# Exploring an antibody interface with a Microvirga DUF6152 protein

The target was a DUF6152 family protein from Microvirga: MKYPLFGLFFSGALLTGGIAVAHHGWGSYDAARPISITSNVQRTSWENPHVTVVVSHQNKSWDAVLAPPFRMSARGLNPDLIKPGTPVQLEGYPSTRTDTEMRAERIIVGGKTYELR

The starting binder was an antibody Fv: VH: DVQLQESGPSLVKPSQTLSLTCSVTGDSITNNFWSWIRKFPGNRLEYMGFVDEDGDTYYNPSLKSRISITRDTSKNQYYLDLNSVTTEDTATYYCANGGLVYWGQGTLVTVSA VL: DIVLTQSPATLSVTPGNSVSLSCRASQSVSIGLHWYQQKSHESPRLLIKYINKLVSGIPSRFSGSGSGTDFTLSINSVETEDFGMYFCQQSDSLPFTFGGGTKLEIK

Structure prediction before any mutation:
């Protein structure tokens, strides 16, 4: 395995929920509890299967799962637009598995709203 | 280590459905999106489509409504169905993850009467 | 569809010499341009992702460059194990597309 073998590839949860539930799909996020985070990007990972950013929210570091790189590009986003230090607003839903993780359905950056869904 | 392996028939008759299985080990298929790619004689590669971690699909318009990609998360497998094949569908078929980093070994499928 | 045109179709080189392989896109590609090697009877192997990011485990003699519609894979001091097919691939727009390939062969 080219990845760190300590722990699993799941985002902080080893075997969450039901057997057929997609762990990284929208079903792993609580759509009944919308969350909005306004922060500066601390780190960005532009990788498959999803672009992610780390932001501060309520004095904790949150992982925000964005769209896959191809969808980010199709919507007009790129690594420079969300580089560390960039102010962003993230609107989406918190993970049902990991306390400081959310998945964004939109990002507001540079005065423009980008739909990620 | 993520490993992918294609399986299925090596010979399919024209007008039939080409059906292939990709078996994935070393990761759950719910953690990524998963692709099918084919390589024609003469080295032309074609991206066929994917199934994502929500089970939603994308299909290359060049394949119109002939293609279906499905998955079985309990078996950690995903599938390609290509309907109404012709000899022009003769190719080596690959499965791969969404970033096209991990590829299966490829399986040659010949469409011949 | 974004058409990727690779040139030359075949490149003959003596080991030890350096080469550059061209990939030209029919439309501008932002950052989703990647390079693969495929040897006979093997699956494609990712060498360079996002124009110029060398993949872990790939020798540093491989490098990528370019922007817009013009991209280059460079191999500094070609080794005998480098012979085979090379493909560029774009992931900026669906469907993802591949170039027609450049065959690198021994002179």
């Amino acid at each position: 395995m080219k990845y760190p073998l300590f722990g699993l590839f799941f985002s902080g949860a080893l075997l969450t929920g039901g057997i057929a539930v997609a762990h990284h799909g929208w079903g792993s996020y609580d759509a009944a509890r919308p969350i909005s985070i306004t922060s500066n990007v601390q780190r960005t990972s532009w990788e498959n299967p999803h672009v992610t950013v780390v932001v501060s929210h309520q004095n904790k570091s949150w992982d925000a799962v964005l769209a896959p790189p191809f969808r980010m590009s199709a919507r007009g986003l790129n690594p420079d637009l969300i580089k560390p230090g960039t102010p962003v607003q993230l609107e989406g839903y918190p993970s049902t598995r990991t306390d400081t993780e959310m998945r964004a359905e939109r990002i507001i950056v540079g005065g423009k709203t980008y739909e990620l869904r | 280590d993520v490993q992918l392996q294609e399986s299925g028939p090596s010979l399919v008759k024209p007008s039939q459905t080409l059906s292939l299985t990709c078996s994935v080990t070393g990761d759950s298929i719910t953690n990524n999106f998963w692709s099918w790619i084919r390589k024609f004689p003469g080295n032309r590669l074609e991206y066929m489509g994917f199934v994502d971690e929500d089970g939603d699909t994308y299909y290359n318009p060049s394949l119109k409504s002939r293609i279906s990609i499905t998955r079985d998360t309990s078996k950690n497998q995903y599938y390609l169905d290509l309907n109404s094949v012709t000899t022009e569908d003769t190719a080596t078929y690959y499965c791969a993850n969404g970033g096209l980093v991990y590829w299966g070994q490829g399986t040659l499928v010949t469409v011949s009467a | 569809d974004i058409v990727l045109t690779q040139s030359p179709a075949t490149l003959s080189v003596t080991p030890g010499n350096s080469v550059s392989l061209s990939c030209r896109a029919s439309q501008s590609v932002s950052i989703g341009l990647h390079w693969y090697q495929q040897k006979s009877h093997e699956s494609p192997r990712l060498l360079i992702k996002y124009i110029n990011k060398l993949v872990s485990g790939i020798p540093s003699r491989f490098s990528g460059s370019g922007s817009g519609t013009d991209f280059t894979l460079s191999i500094n001091s070609v080794e005998t194990e480098d012979f085979g097919m090379y493909f560029c691939q774009q992931s900026d727009s669906l469907p993802f597309t591949f170039g027609g390939g450049t065959k690198l062969e021994i002179k």

Numbering runs sequentially along each chain. Antibody residues are marked heavy or light; unmarked residues belong to the target. All structures and binding effects here were predicted, and none were measured.

The site included the loops H23–G27 and W46–H50, with P68, the helical residues P69, F70, S73 and P79, and R103 on a strand.

## Candidate 1

Heavy G98F replaced a CDR-H3 glycine that only grazed N48. The verdict on this variant: it was predicted to bind better than the start, and the change was kept. The pose shifted, and the new ring lay against N48, P49 and F70, while heavy F33 left F70. It probably filled space that glycine had left empty.

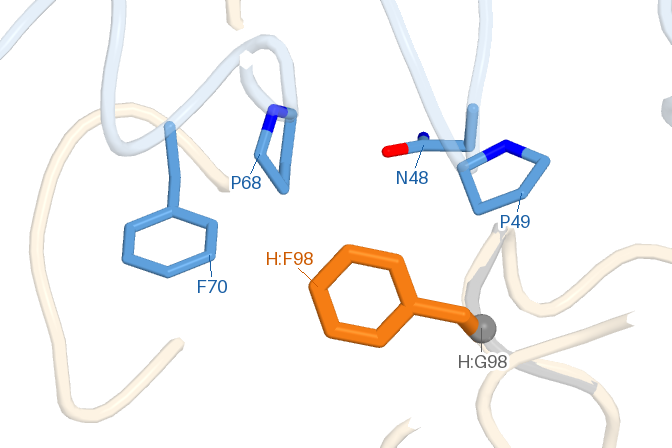
Heavy G98F near N48, P49, P68 and F70, with the old binder overlaid on the new pose, the old side chain gray, the new orange and target residues blue. Throughout, dashed lines are the polar contacts of just the one model drawn; the text goes by what most predictions agree on, which may be fewer bonds.

## Candidate 2

The changes were heavy N31V + heavy E53D + heavy N97W + light L94S. Heavy N31 had hydrogen-bonded to H24, heavy E53 had touched H24, G25 and H50, and light L94 had rested on F70; heavy N97 had no stable partner.

This candidate was expected to come out far behind the best design so far. Despite new contacts, including the tryptophan against N48, light S94 lost F70 and heavy F98 lost P49. Reduced hydrophobic packing may have mattered, but no change was isolated.

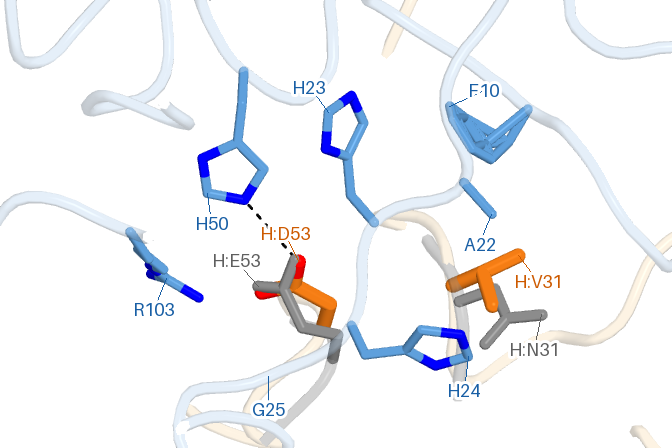
Heavy E53D + heavy N31V near F10, H23, H24 and H50.

## Candidate 3

Light S56G altered a CDR-L2 serine with no lasting target contact. Modelled binding was on par with the best design so far, so serine stayed. Glycine made no contact either, suggesting that the position contributed little.

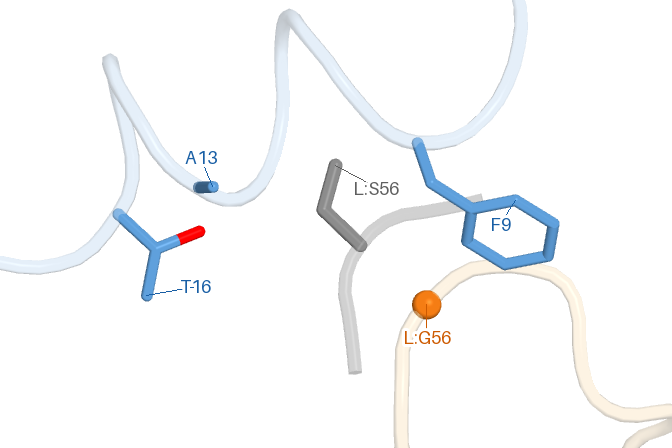
Light S56G with F9, A13 and T16.

## Candidate 4

This candidate combined heavy N31A + heavy E53Y + light D92Q + light F96W. The old heavy residues had hydrogen-bonded to H24 and H50, respectively; light D92 had brushed F70 and S73, and light F96 had pressed against F70.

Here the prediction was for far worse binding. No reliable pose emerged, so contacts could not explain the decline.

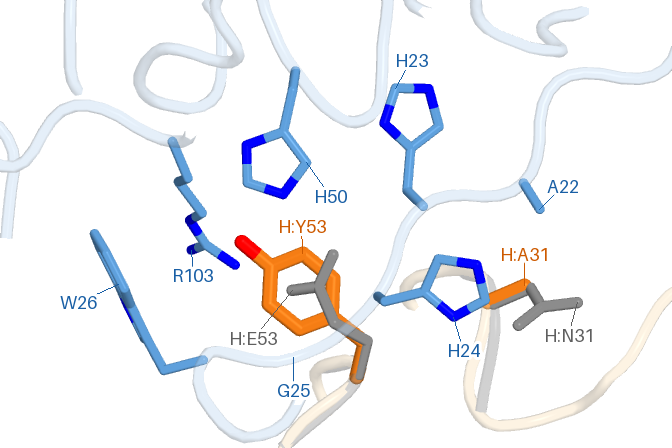
Heavy E53Y + heavy N31A, overlaid on the earlier pose, near H24, H50 and R103.

## Candidate 5

Heavy E53K reversed the charge of a CDR-H2 glutamate that lay against H24, G25 and H50 and hydrogen-bonded to H50. The variant was expected to trail the best design so far.

Lysine still touched both histidines but lacked the hydrogen bond. In the shifted pose, heavy F50 traded F70 for Y3, and heavy D52 engaged K2 and Y3. A positive side chain, unable to accept hydrogen bonds, probably suited this spot poorly.

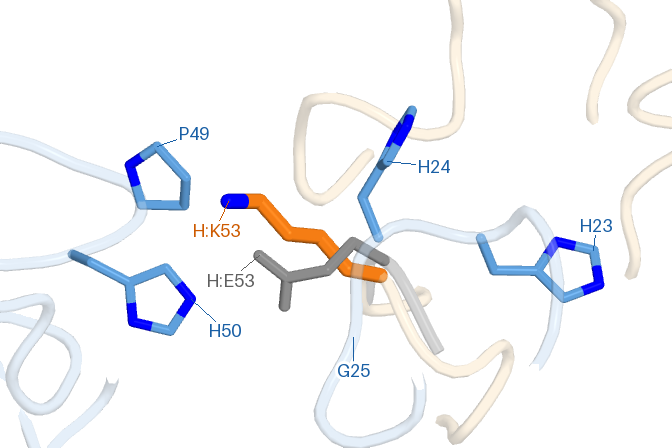
Heavy E53K near H24, G25 and H50, with the old binder overlaid on the new pose.

## Candidate 6

Next came heavy N32G + heavy G99R + heavy Y102F + light L94P. Heavy N32 had contacted P49, heavy G99 had skimmed N48, and light L94 had met F70; heavy Y102 had no regular partner.

Computed binding was far weaker than that of the best design so far. The pose was too uncertain to reveal why.

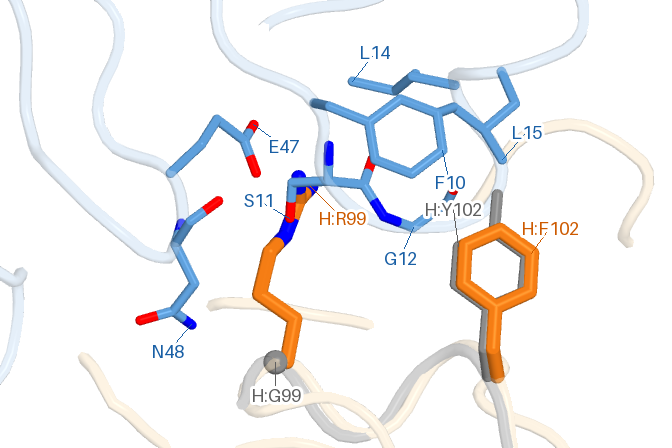
Heavy G99R + heavy Y102F, overlaid on the earlier pose, near F10, E47 and N48.

## Candidate 7

Heavy E53Y, now alone, replaced the glutamate beside H24, G25 and H50. The result: this variant was predicted to bind far worse.

Tyrosine retained those neighbors and hydrogen-bonded to H50 and R103, but the pose moved and heavy N31 lost its bond to H24. The contacts hardly explained so large a drop. Together with the lysine result, it suggested a need for glutamate's charge or shape.

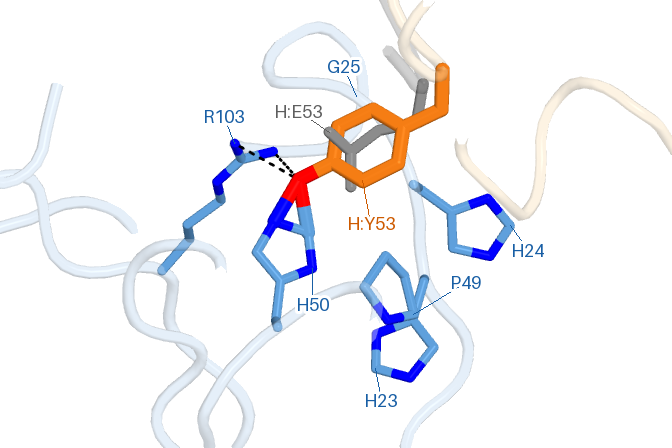
Heavy E53Y among H24, G25, H50 and R103.

## Candidate 8

Heavy Y102V shrank a CDR-H3 residue that made no consistent target contact. It was expected to finish level with the best design so far and was not kept. Although the pose shifted, valine also found no partner, which probably explained the tolerance.

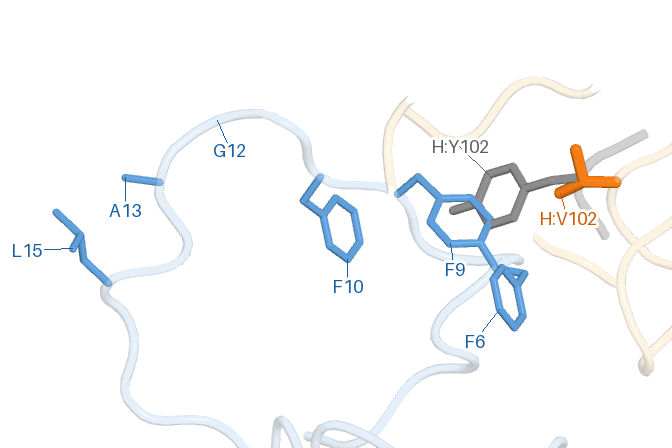
Heavy Y102V with F6, F9, F10 and L15.

## Candidate 9

Light I31F enlarged the CDR-L1 residue resting on W46 and P79. Its predicted binding was weaker than that of the best design so far.

Phenylalanine kept both contacts, but heavy N32 lost P49, heavy F50 lost F70 and heavy E53 lost G25. The larger ring may have nudged the heavy chain out of place.

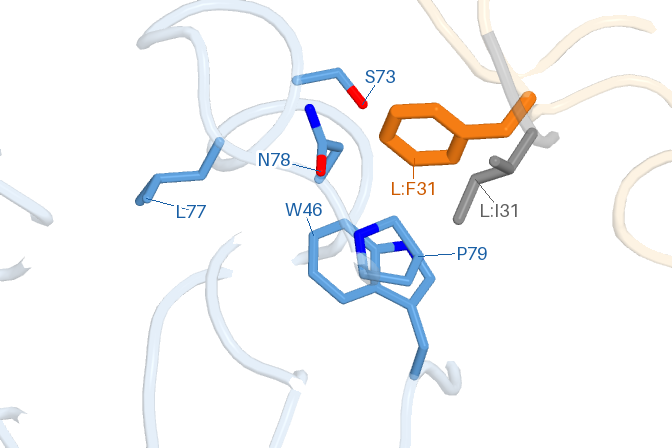
Light I31F near W46, S73 and P79.

## Candidate 10

The changes were heavy D54N + light I31V + light K49G + light V55I. Heavy D54 had touched G25 and hydrogen-bonded to the W26 backbone, light I31 had contacted W46 and P79, and framework residue light K49 had formed a salt bridge with E47. Light V55 had no stable partner.

For this combination, the forecast was far worse binding. The W26 bond and the packing at W46 and P79 survived, but the salt bridge vanished, and heavy-chain packing at G25, P49 and H50 diminished. Losing the charge pair was a plausible, unisolated cause.

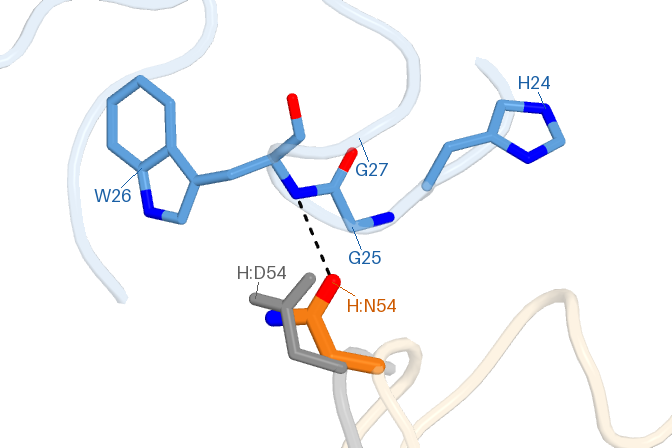
Heavy D54N beside H24, G25, W26 and G27.

## Candidate 11

Light Y50W replaced a CDR-L2 tyrosine that leaned on W46. The variant was expected to come out ahead of the best design so far, and the change was carried forward.

In an adjusted pose, tryptophan spanned W46, E47 and P69, with hydrogen bonds to E47 and the W46 backbone. Its broad ring and NH donor probably suited this partly hydrophobic, partly polar patch.

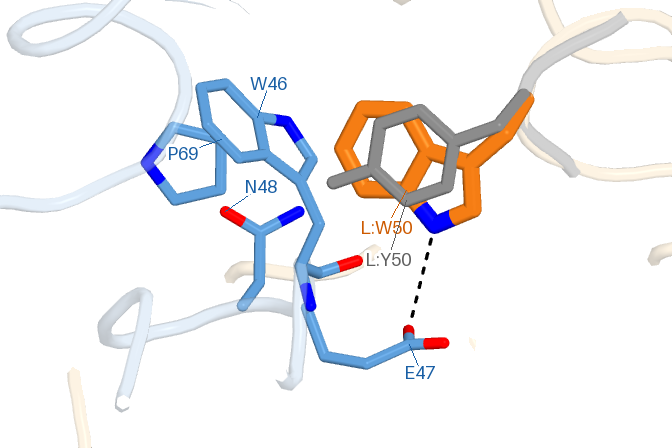
Light Y50W with W46, E47, N48 and P69.

## Candidate 12

Heavy D54H exchanged the CDR-H2 aspartate that touched G25 and bonded to the W26 backbone. Computed binding was weaker than that of the best design so far.

Histidine preserved both interactions and added packing against W26, so contacts did not explain the result. An acid may have been preferable near positively charged R103.

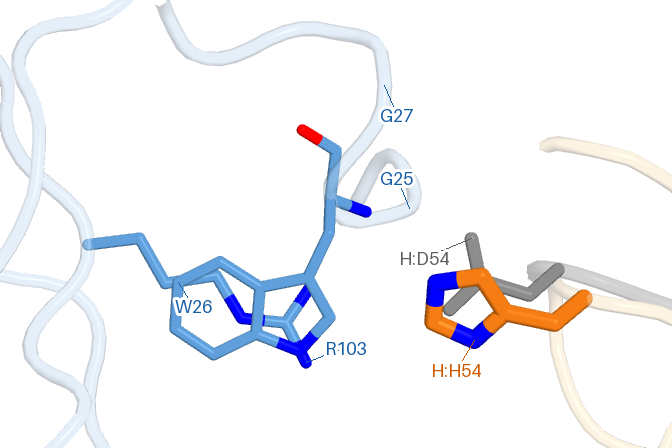
Heavy D54H near G25, W26 and R103.

## Candidate 13

This candidate joined heavy N31S + heavy N32D + light N52D + light D92N. In CDR-H1, heavy N31 had bonded to H24 and heavy N32 had rested on P49. Light N52 had no lasting contact, and light D92, in CDR-L3, had grazed F70 and S73.

The verdict: this variant was predicted to bind better, and all four changes were kept. The pose shifted, light N92 hydrogen-bonded to S73, and heavy D32 retained P49. Heavy S31 only brushed H23 and H24, while light D52 remained unengaged. The new bond may have helped, but the credit belonged to the set.

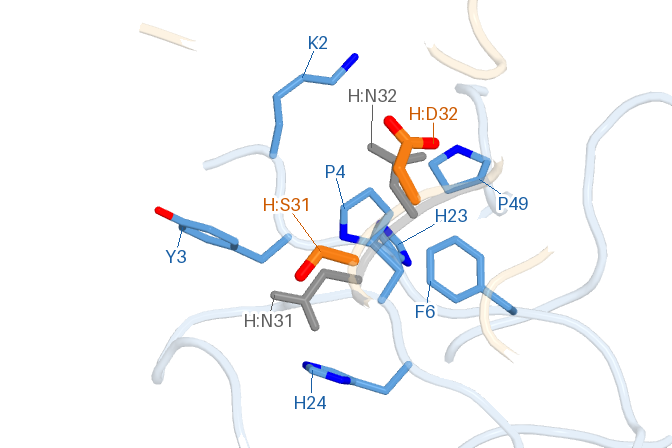
Heavy N32D + heavy N31S near H23, H24 and P49, with the old binder overlaid on the new pose.

## Candidate 14

Next came heavy S31Q + heavy G99R + light I31N + light W50P. Heavy S31 had skimmed H23 and H24, as heavy G99 had N48. Light I31 and light W50 had together covered W46, E47, P69 and P79.

The candidate was expected to fall far behind the best design so far. The new heavy residues engaged H23, H24 and N48, but both light positions lost contact, heavy D32 left P49, and the E47 salt bridge broke. Uncovering the W46 patch likely outweighed the gains.

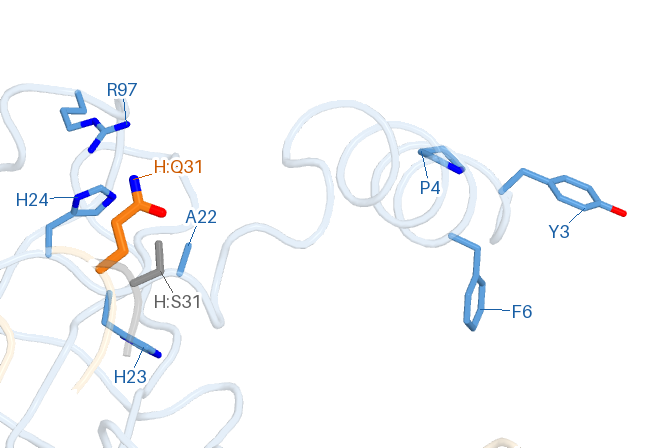
Heavy S31Q near A22, H23 and H24.

## Candidate 15

Heavy S31R replaced the serine at the edge of H23 and H24. Predicted binding was on par with the best design so far, and serine stayed. Arginine settled against H24 in a shifted pose, perhaps gaining too little to offset its lost flexibility.

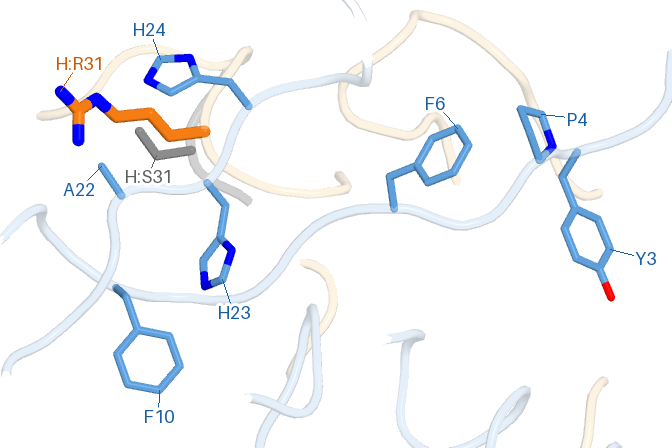
Heavy S31R near F10, H23 and H24.

## Candidate 16

Heavy D56L replaced a CDR-H2 aspartate with no persistent target partner. Here the prediction was for about the same binding, and the change was dropped. The pose moved, but leucine also stayed unengaged, suggesting that this acid mattered less than its neighbors.

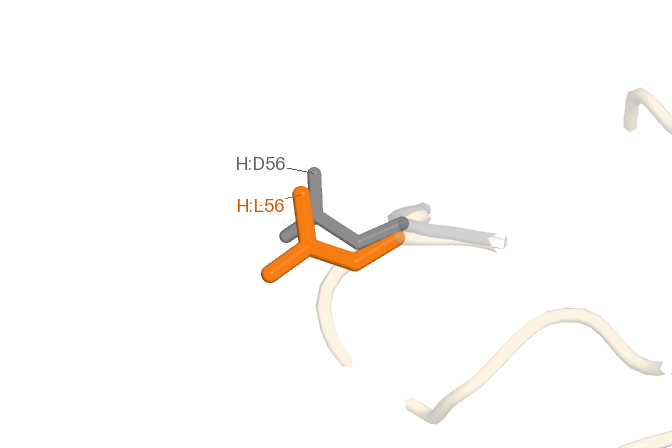
Heavy D56L, with the old binder overlaid on the new pose.

## The resulting design and its lessons

Candidate 13 was the overall best, predicted to bind far better than the start. It carried heavy N31S + heavy N32D + heavy G98F + light Y50W + light N52D + light D92N.

Its sequence was: VH: DVQLQESGPSLVKPSQTLSLTCSVTGDSITSDFWSWIRKFPGNRLEYMGFVDEDGDTYYNPSLKSRISITRDTSKNQYYLDLNSVTTEDTATYYCANFGLVYWGQGTLVTVSA VL: DIVLTQSPATLSVTPGNSVSLSCRASQSVSIGLHWYQQKSHESPRLLIKWIDKLVSGIPSRFSGSGSGTDFTLSINSVETEDFGMYFCQQSNSLPFTFGGGTKLEIK

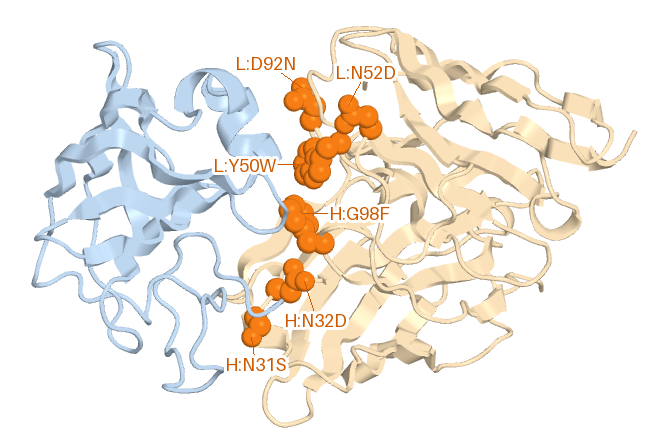
The final complex, with the target pale blue, the binder pale orange and side chains differing from the start as orange spheres.

In the confidently modelled final interface, aromatic side chains covered much of the site. The predictions favored phenylalanine at heavy 98, against N48, P49 and F70, and tryptophan at light 50, against W46, E47 and P69. Heavy F50, light L94 and light F96 also surrounded F70, while heavy F33 covered P49, H50 and P68. At light 31, isoleucine was preferred to a larger ring.

Around this packing, the predictions favored matched polar groups: heavy E53 bonding to H50 and pairing with R103, heavy D54 at the W26 backbone and, on less direct evidence, light K49 at E47 and light N92 at S73.

They argued against basic or aromatic replacements at heavy 53, histidine at heavy 54, and combinations that stripped packing from W46 or F70. Single changes at heavy 31, heavy 56, heavy 102 and light 56 made little predicted difference.